# Designing a minibinder against a Streptomyces DsbA family protein

The target is a DsbA family protein from Streptomyces.

Target sequence: MGRMSDTSPAHPEPVVLDIWCELQCPDCRSALDDVRALRARYGDRLEIRLRHFPLEKHKHSFAAAQAAEEAVDQGQGWPYIEAVLARTEELDRRGEAVLVDTARELGLDAEEFEVALIDGRHILIVDADQAEGKAIGVTGTPTYVIGGERLDGGKSQEGLRERIEEIADRLLAGAGA

Starting minibinder: GMRETLDAMLEQIQDPAAKHMFKLMMGQFDNWVDDGNPKKAELSFEALVEFFEEALEAERAAQ

All structures and binding outcomes here are computed predictions, and none is measured in an experiment.

## Design 1: N31F

Problem: Does N31F help or hurt predicted binding, or is it neutral?

Solution: It helps, and becomes the running best. N31, in the binder's second helix, hydrogen-bonds to target K59, H60 and E96. F31 gives up those bonds and rests against the loop residues K59 and H60. Binder Q28 also gains hydrogen bonds to the target backbone at L117 and I118, so the benefit may combine ring packing with better seating of the helix.

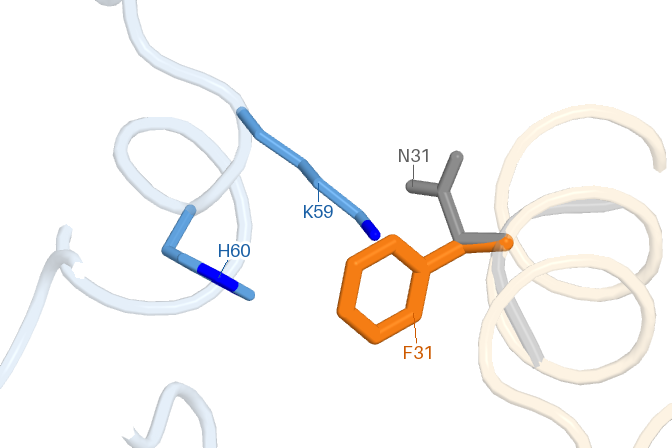
N31F near target K59 and H60, with the old binder laid onto the new pose, the old side chain gray, the new one orange and target residues blue. Throughout, dashed lines are the polar contacts of just the one model drawn; the text follows the consensus of the predictions, so the two can differ.

## Design 2: Q28N

Problem: Does Q28N make this a better binder in the prediction?

Solution: No, it is about the same, and Q28 stays. The shorter amide, in the second helix, still bonds to target Q66 and the L117 backbone, but loses I118 and I123. New packing by binder F31 and D34 may compensate.

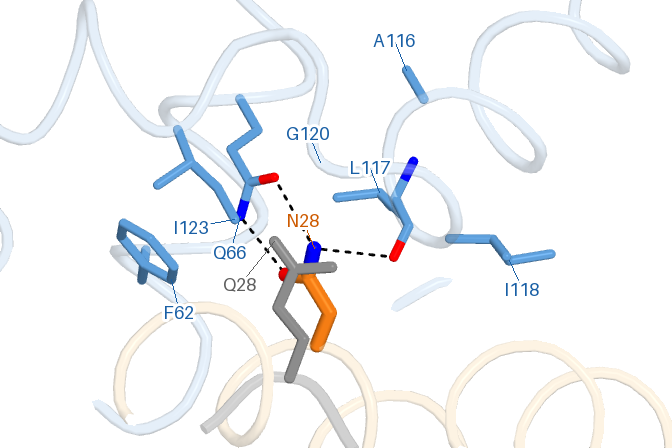
Q28N with target Q66, L117, I118 and I123.

## Design 3: L24S and W32K

Problem: In the model, do L24S and W32K together tighten or loosen the complex?

Solution: They loosen it, and are dropped. In the running best, these second-helix residues lie against the target, L24 on I123 and D127, and W32 on E96. Once both hydrophobic side chains are gone, the binder cannot be placed reliably, and neither change can be blamed alone.

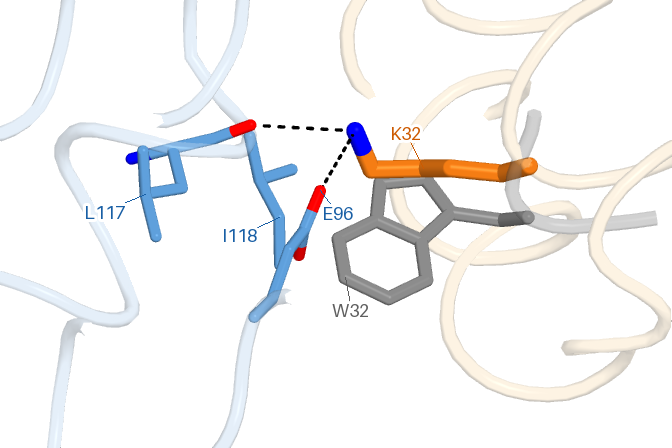
W32K with target E96, L117 and I118.

## Design 4: A47F

Problem: Is predicted binding weaker or stronger with A47F?

Solution: Stronger, giving a new running best. A47, in the binder's third helix, only grazes target I118 and D119. Phenylalanine reaches far enough to pack against both, probably filling space that a methyl group leaves empty. Binder D35 also gains a salt bridge to target K59.

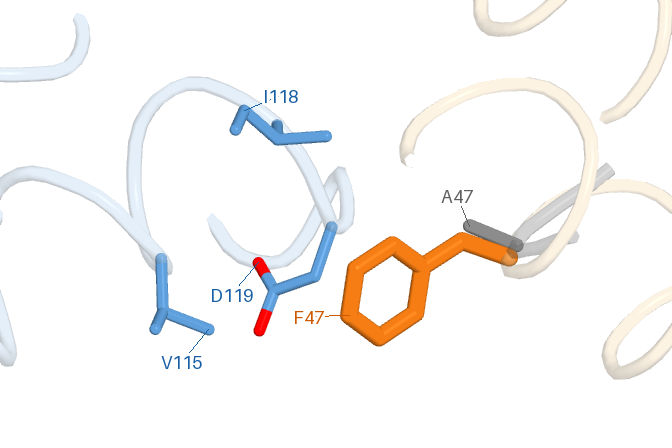
A47F with target V115, I118 and D119.

## Design 5: L43R

Problem: Would you say L43R pushes predicted affinity up or down?

Solution: Neither, it seems, so L43 stays for now. Both residues lean on target I118 from the third helix. Arginine's long hydrocarbon stem can plausibly stand in for leucine.

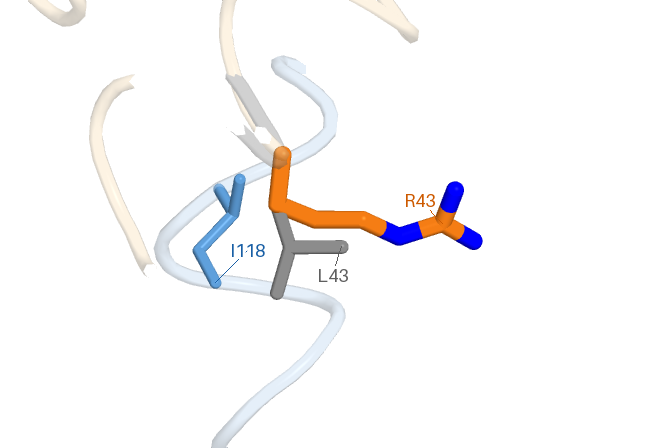
L43R with target I118.

## Design 6: L24K and L43W

Problem: Rate L24K with L43W: helpful, harmful or neutral for predicted binding?

Solution: Very harmful, and both are discarded. Binder K24 keeps target I123 and trades D127 for F62, while W43 adds V115 to its contact with I118. A charge among hydrophobic residues may be costly, but the bulky tryptophan could also be responsible.

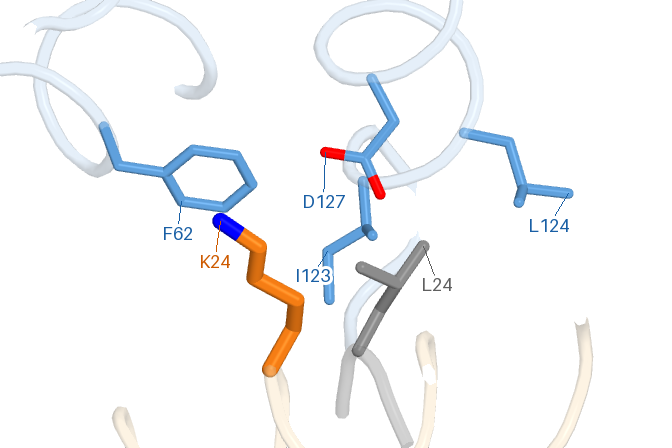
L24K with target F62, I123, L124 and D127.

## Design 7: M25K

Problem: Is the binder predicted to be better with M25K?

Solution: No, it is worse, and the change is set aside. M25, in the second helix, brushes target D119 and I123. Lysine hydrogen-bonds to the D119 backbone, while binder F31 loses touch with target H60. The new bond may not repay the cost of drawing a charge out of water.

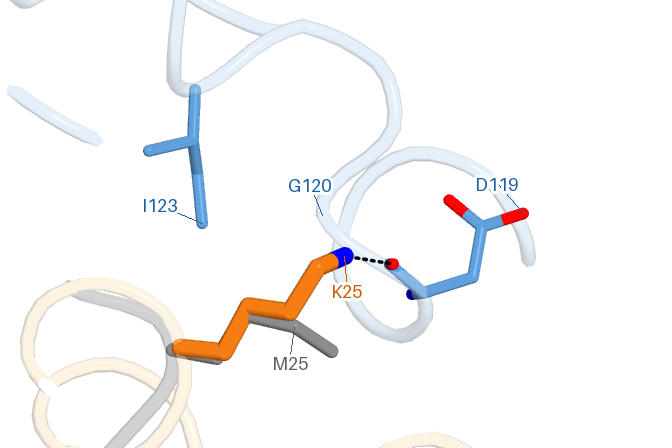
M25K with target D119, G120 and I123.

## Design 8: W32Y

Problem: Does W32Y tighten or loosen the modelled complex?

Solution: It tightens it, and joins the running best. Binder W32 simply lies against target E96. Tyrosine keeps that contact, adds a hydrogen bond to E96 and packs against I118. A ring tipped with a hydroxyl seems well suited to a spot flanked by an acid and a hydrophobic residue.

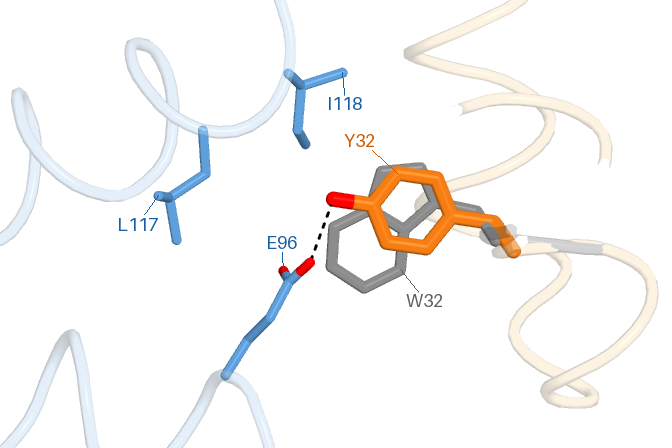
W32Y with target E96, L117 and I118.

## Design 9: Y32K

Problem: With Y32K, should we expect weaker or stronger binding?

Solution: Weaker, so Y32 stays. Lysine forms a salt bridge with target E96 but loses the ring's packing against E96 and I118. Pairing charges apparently cannot replace that surface contact.

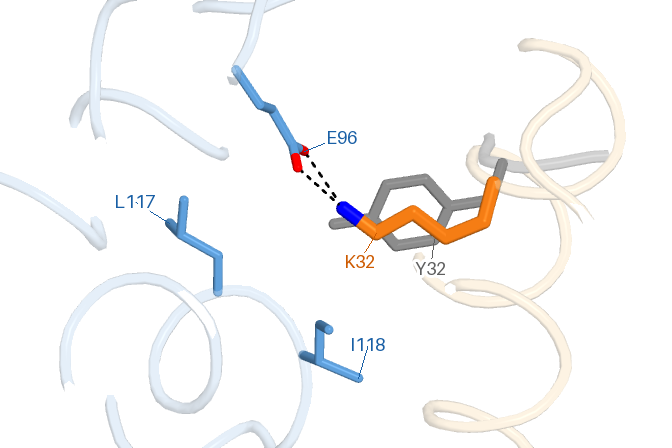
Y32K with target E96, L117 and I118.

## Design 10: M21E and L43R

Problem: What is your view: do M21E and L43R move computed affinity up or down?

Solution: Up, and both enter the running best. M21, in the second helix, touches target G120, I123 and L124, whereas glutamate keeps only L124. Binder R43 meets target I118 as leucine does. L43R was neutral on an earlier running best, which hints at M21E, but that change is never tested alone. The contacts do not explain the gain.

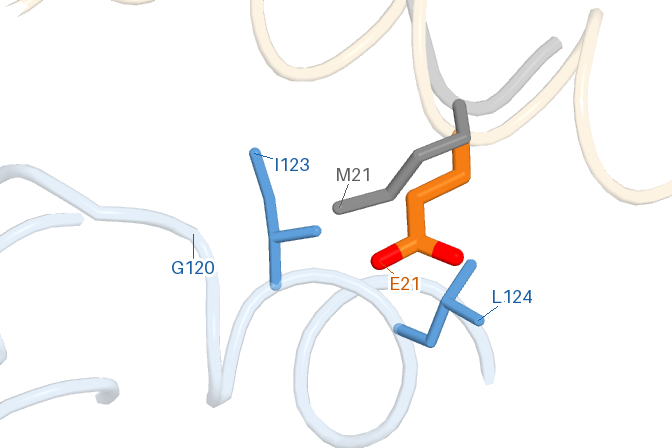
M21E with target G120, I123 and L124.

## Design 11: F31N

Problem: Does F31N help, hurt or leave predicted binding alone?

Solution: It hurts, and F31 stays. The ring's contact with target K59 disappears, and asparagine finds no lasting partner, not even those it had in the starting binder. This supports the value of packing here.

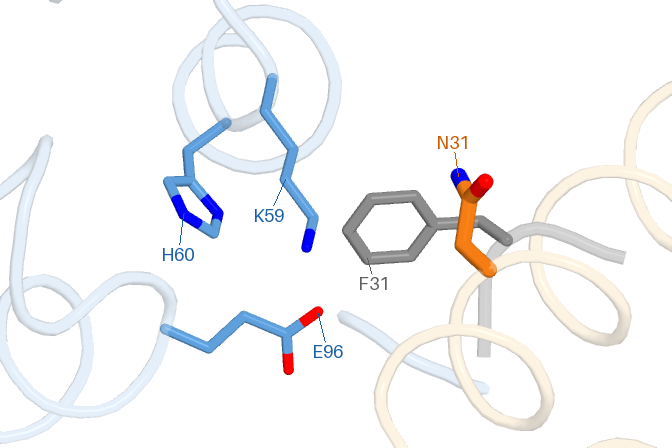
F31N with target K59, H60 and E96.

## Design 12: M9Q

Problem: Does M9Q improve the binder in the model?

Solution: No, it makes no real difference and is not kept. Position 9 lies in the binder's first helix, where neither side chain has a lasting contact with the target.

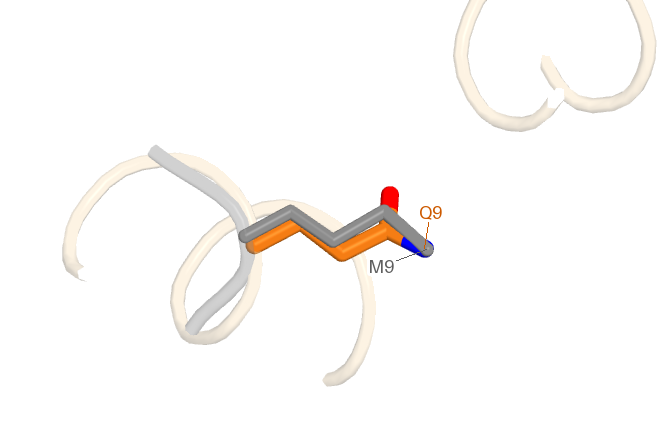
M9Q, with no target residue close enough to draw.

## Design 13: Q28H

Problem: Is the computed complex tighter or looser with Q28H?

Solution: Looser, so Q28 remains. Histidine keeps the packing against target I123 and bonds to Q66, but loses glutamine's hydrogen bond to the L117 backbone. The tolerated asparagine keeps that bond, suggesting that an amide suits this backbone better than a ring does.

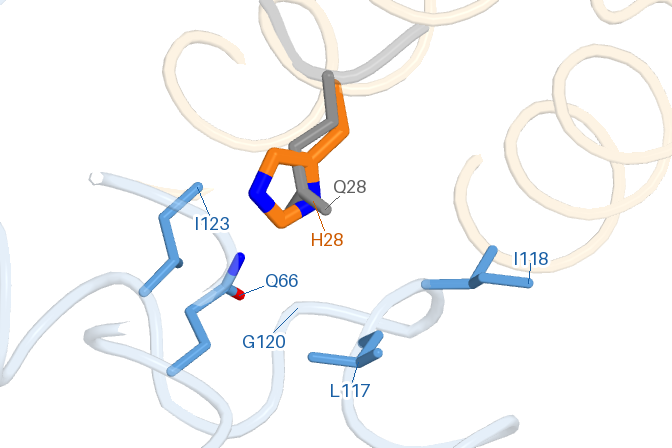
Q28H with target Q66, L117, I118 and I123.

## Design 14: L24H

Problem: Weaker or stronger in the prediction: the binder with L24H?

Solution: Much weaker, and L24 stays. Histidine retains target I123 and D127, adds F62 and even hydrogen-bonds to D127, while binder K40 loses its packing on target I118. Added contacts need not mean a better fit: this site probably prefers a nonpolar side chain of leucine's shape.

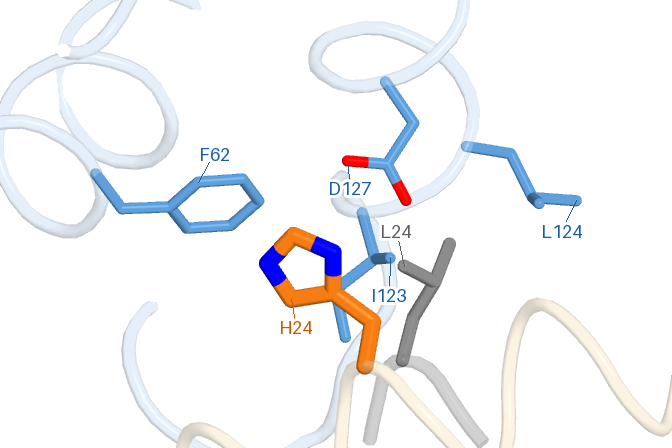
L24H with target F62, I123, L124 and D127.

## Design 15: H20W

Problem: Which way do you think H20W moves predicted affinity?

Solution: Neither way, it seems, and H20 stays. From the second helix, both rings hydrogen-bond to target D127. Tryptophan also packs against it, but the extra bulk brings no evident benefit.

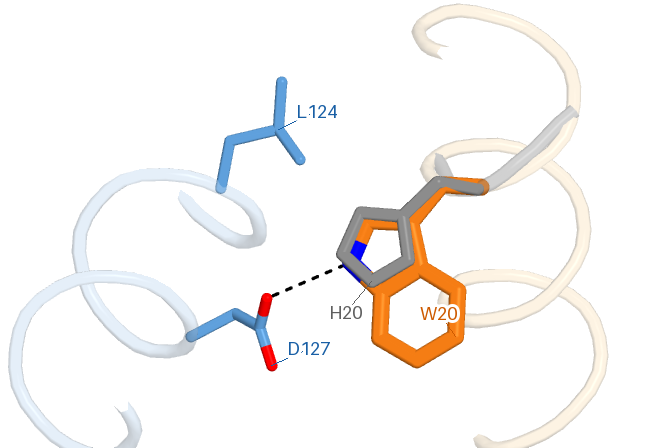
H20W with target L124 and D127.

## Design 16: L24Q and Y32W

Problem: How would you rate L24Q with Y32W for predicted binding?

Solution: They hurt greatly, and neither is kept. Binder Q24 holds target I123 but loses D127, and W32 gives up both the hydrogen bond to E96 and the contact with I118. New hydrogen bonds from binder Q28 do not rescue the design. Earlier results make both changes suspect, though their shares cannot be separated.

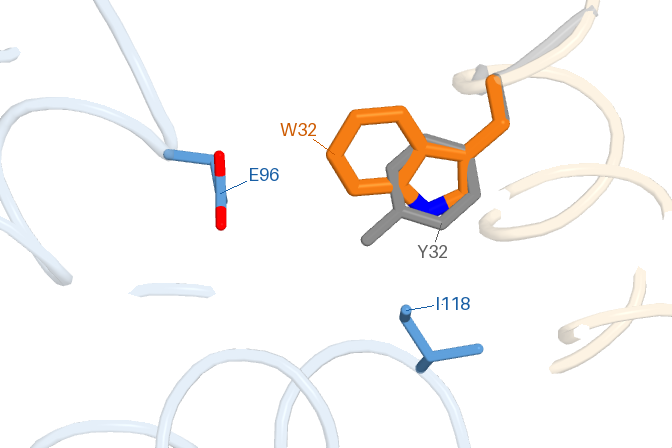
Y32W near target E96 and I118, with the old binder laid onto the new pose.

## Design 17: F31W

Problem: Does F31W give a better binder, as modelled?

Solution: No, a worse one, so F31 stays. Tryptophan hydrogen-bonds to target H60 and the K59 backbone, and packs against A63 and E96. However, binder D35 loses its salt bridge to K59, and binder Q28 its packing on I123. The larger ring may unsettle its neighbours.

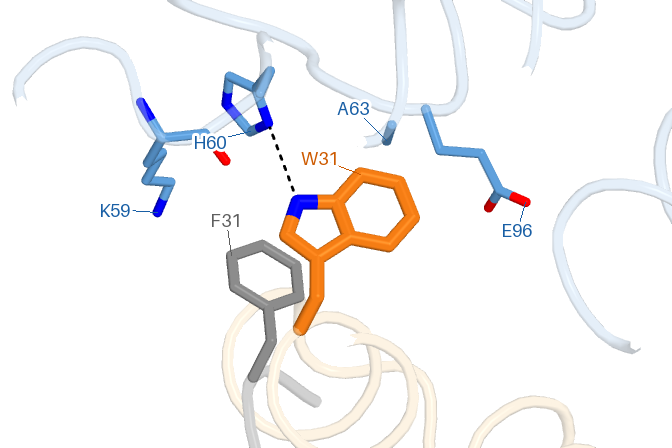
F31W with target K59, H60, A63 and E96.

## Design 18: F47N

Problem: In the model, does F47N tighten or loosen the complex?

Solution: It loosens it greatly, and is rejected. The small polar side chain loses the ring's hold on target I118 and D119, and the binder settles in a different pose. Together with A47F, this suggests that the ring anchors the third helix.

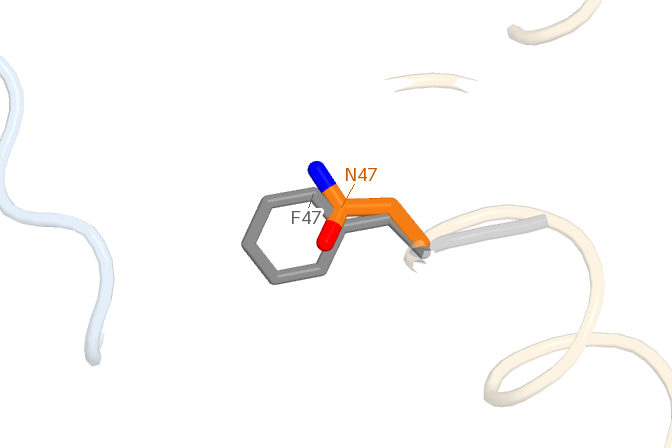
F47N, with the old binder laid onto the new pose and no target residue close enough to draw.

## Design 19: A17E and M25K

Problem: Is binding predicted to be weaker or stronger with A17E and M25K?

Solution: Stronger, and both are kept. In the second helix, A17 has no lasting target contact, and E17 only skims target L124. Where M25 merely brushes the target, K25 bonds to the D119 backbone and packs against G120 and I123. Binder Q28 gains bonds to target Q66 and the I118 backbone, and binder F47 reaches target V115.

M25K hurt on its own earlier, but the binder has since acquired Y32, E21 and R43. Perhaps E21, a helical turn away, now balances the lysine's charge. The credit cannot be assigned to either change alone.

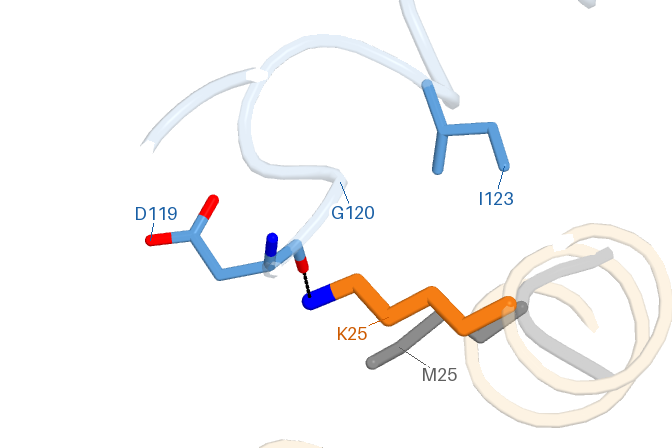
M25K with target D119, G120 and I123.

## What this target wants from a binder

Design 19 is the best overall, with a confidently modelled interface and far better predicted binding than the start. It carries A17E, M21E, M25K, N31F, W32Y, L43R and A47F.

Final sequence: GMRETLDAMLEQIQDPEAKHEFKLKMGQFDFYVDDGNPKKAERSFEFLVEFFEEALEAERAAQ

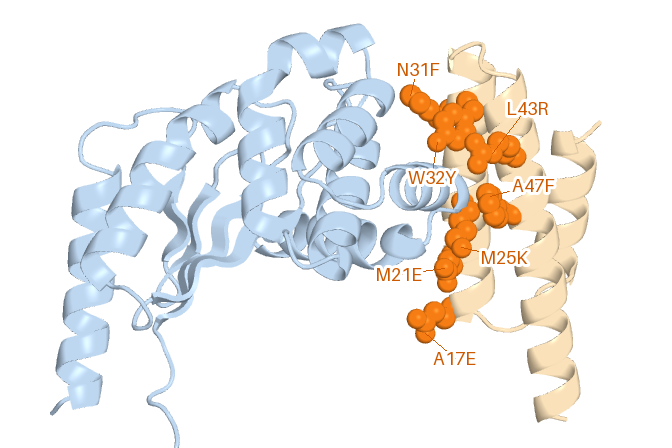
The final complex, with the target pale blue, the binder pale orange and side chains that differ from the start as orange spheres.

The predictions favor a binder whose second and third helices gather around target I118 and I123. They favor phenylalanine at binder position 47 against target V115, I118 and D119, and leucine at 24 against I123 and D127. Position 31 does best with phenylalanine beside target K59, and 32 with tyrosine spanning E96 and I118. Position 28 suits an amide that can reach the target backbone at L117.

Binder positions 9, 20 and 43 tolerate the single changes tried. E17, E21 and K25 appear only in gains made by paired changes, so their individual value is uncertain.

The predictions argue against polar residues at binder position 24, a small polar residue at 47, histidine at 28, asparagine or tryptophan at 31, and lysine or tryptophan at 32. Above all, they warn against trading well-fitted nonpolar packing for a hydrogen bond or salt bridge.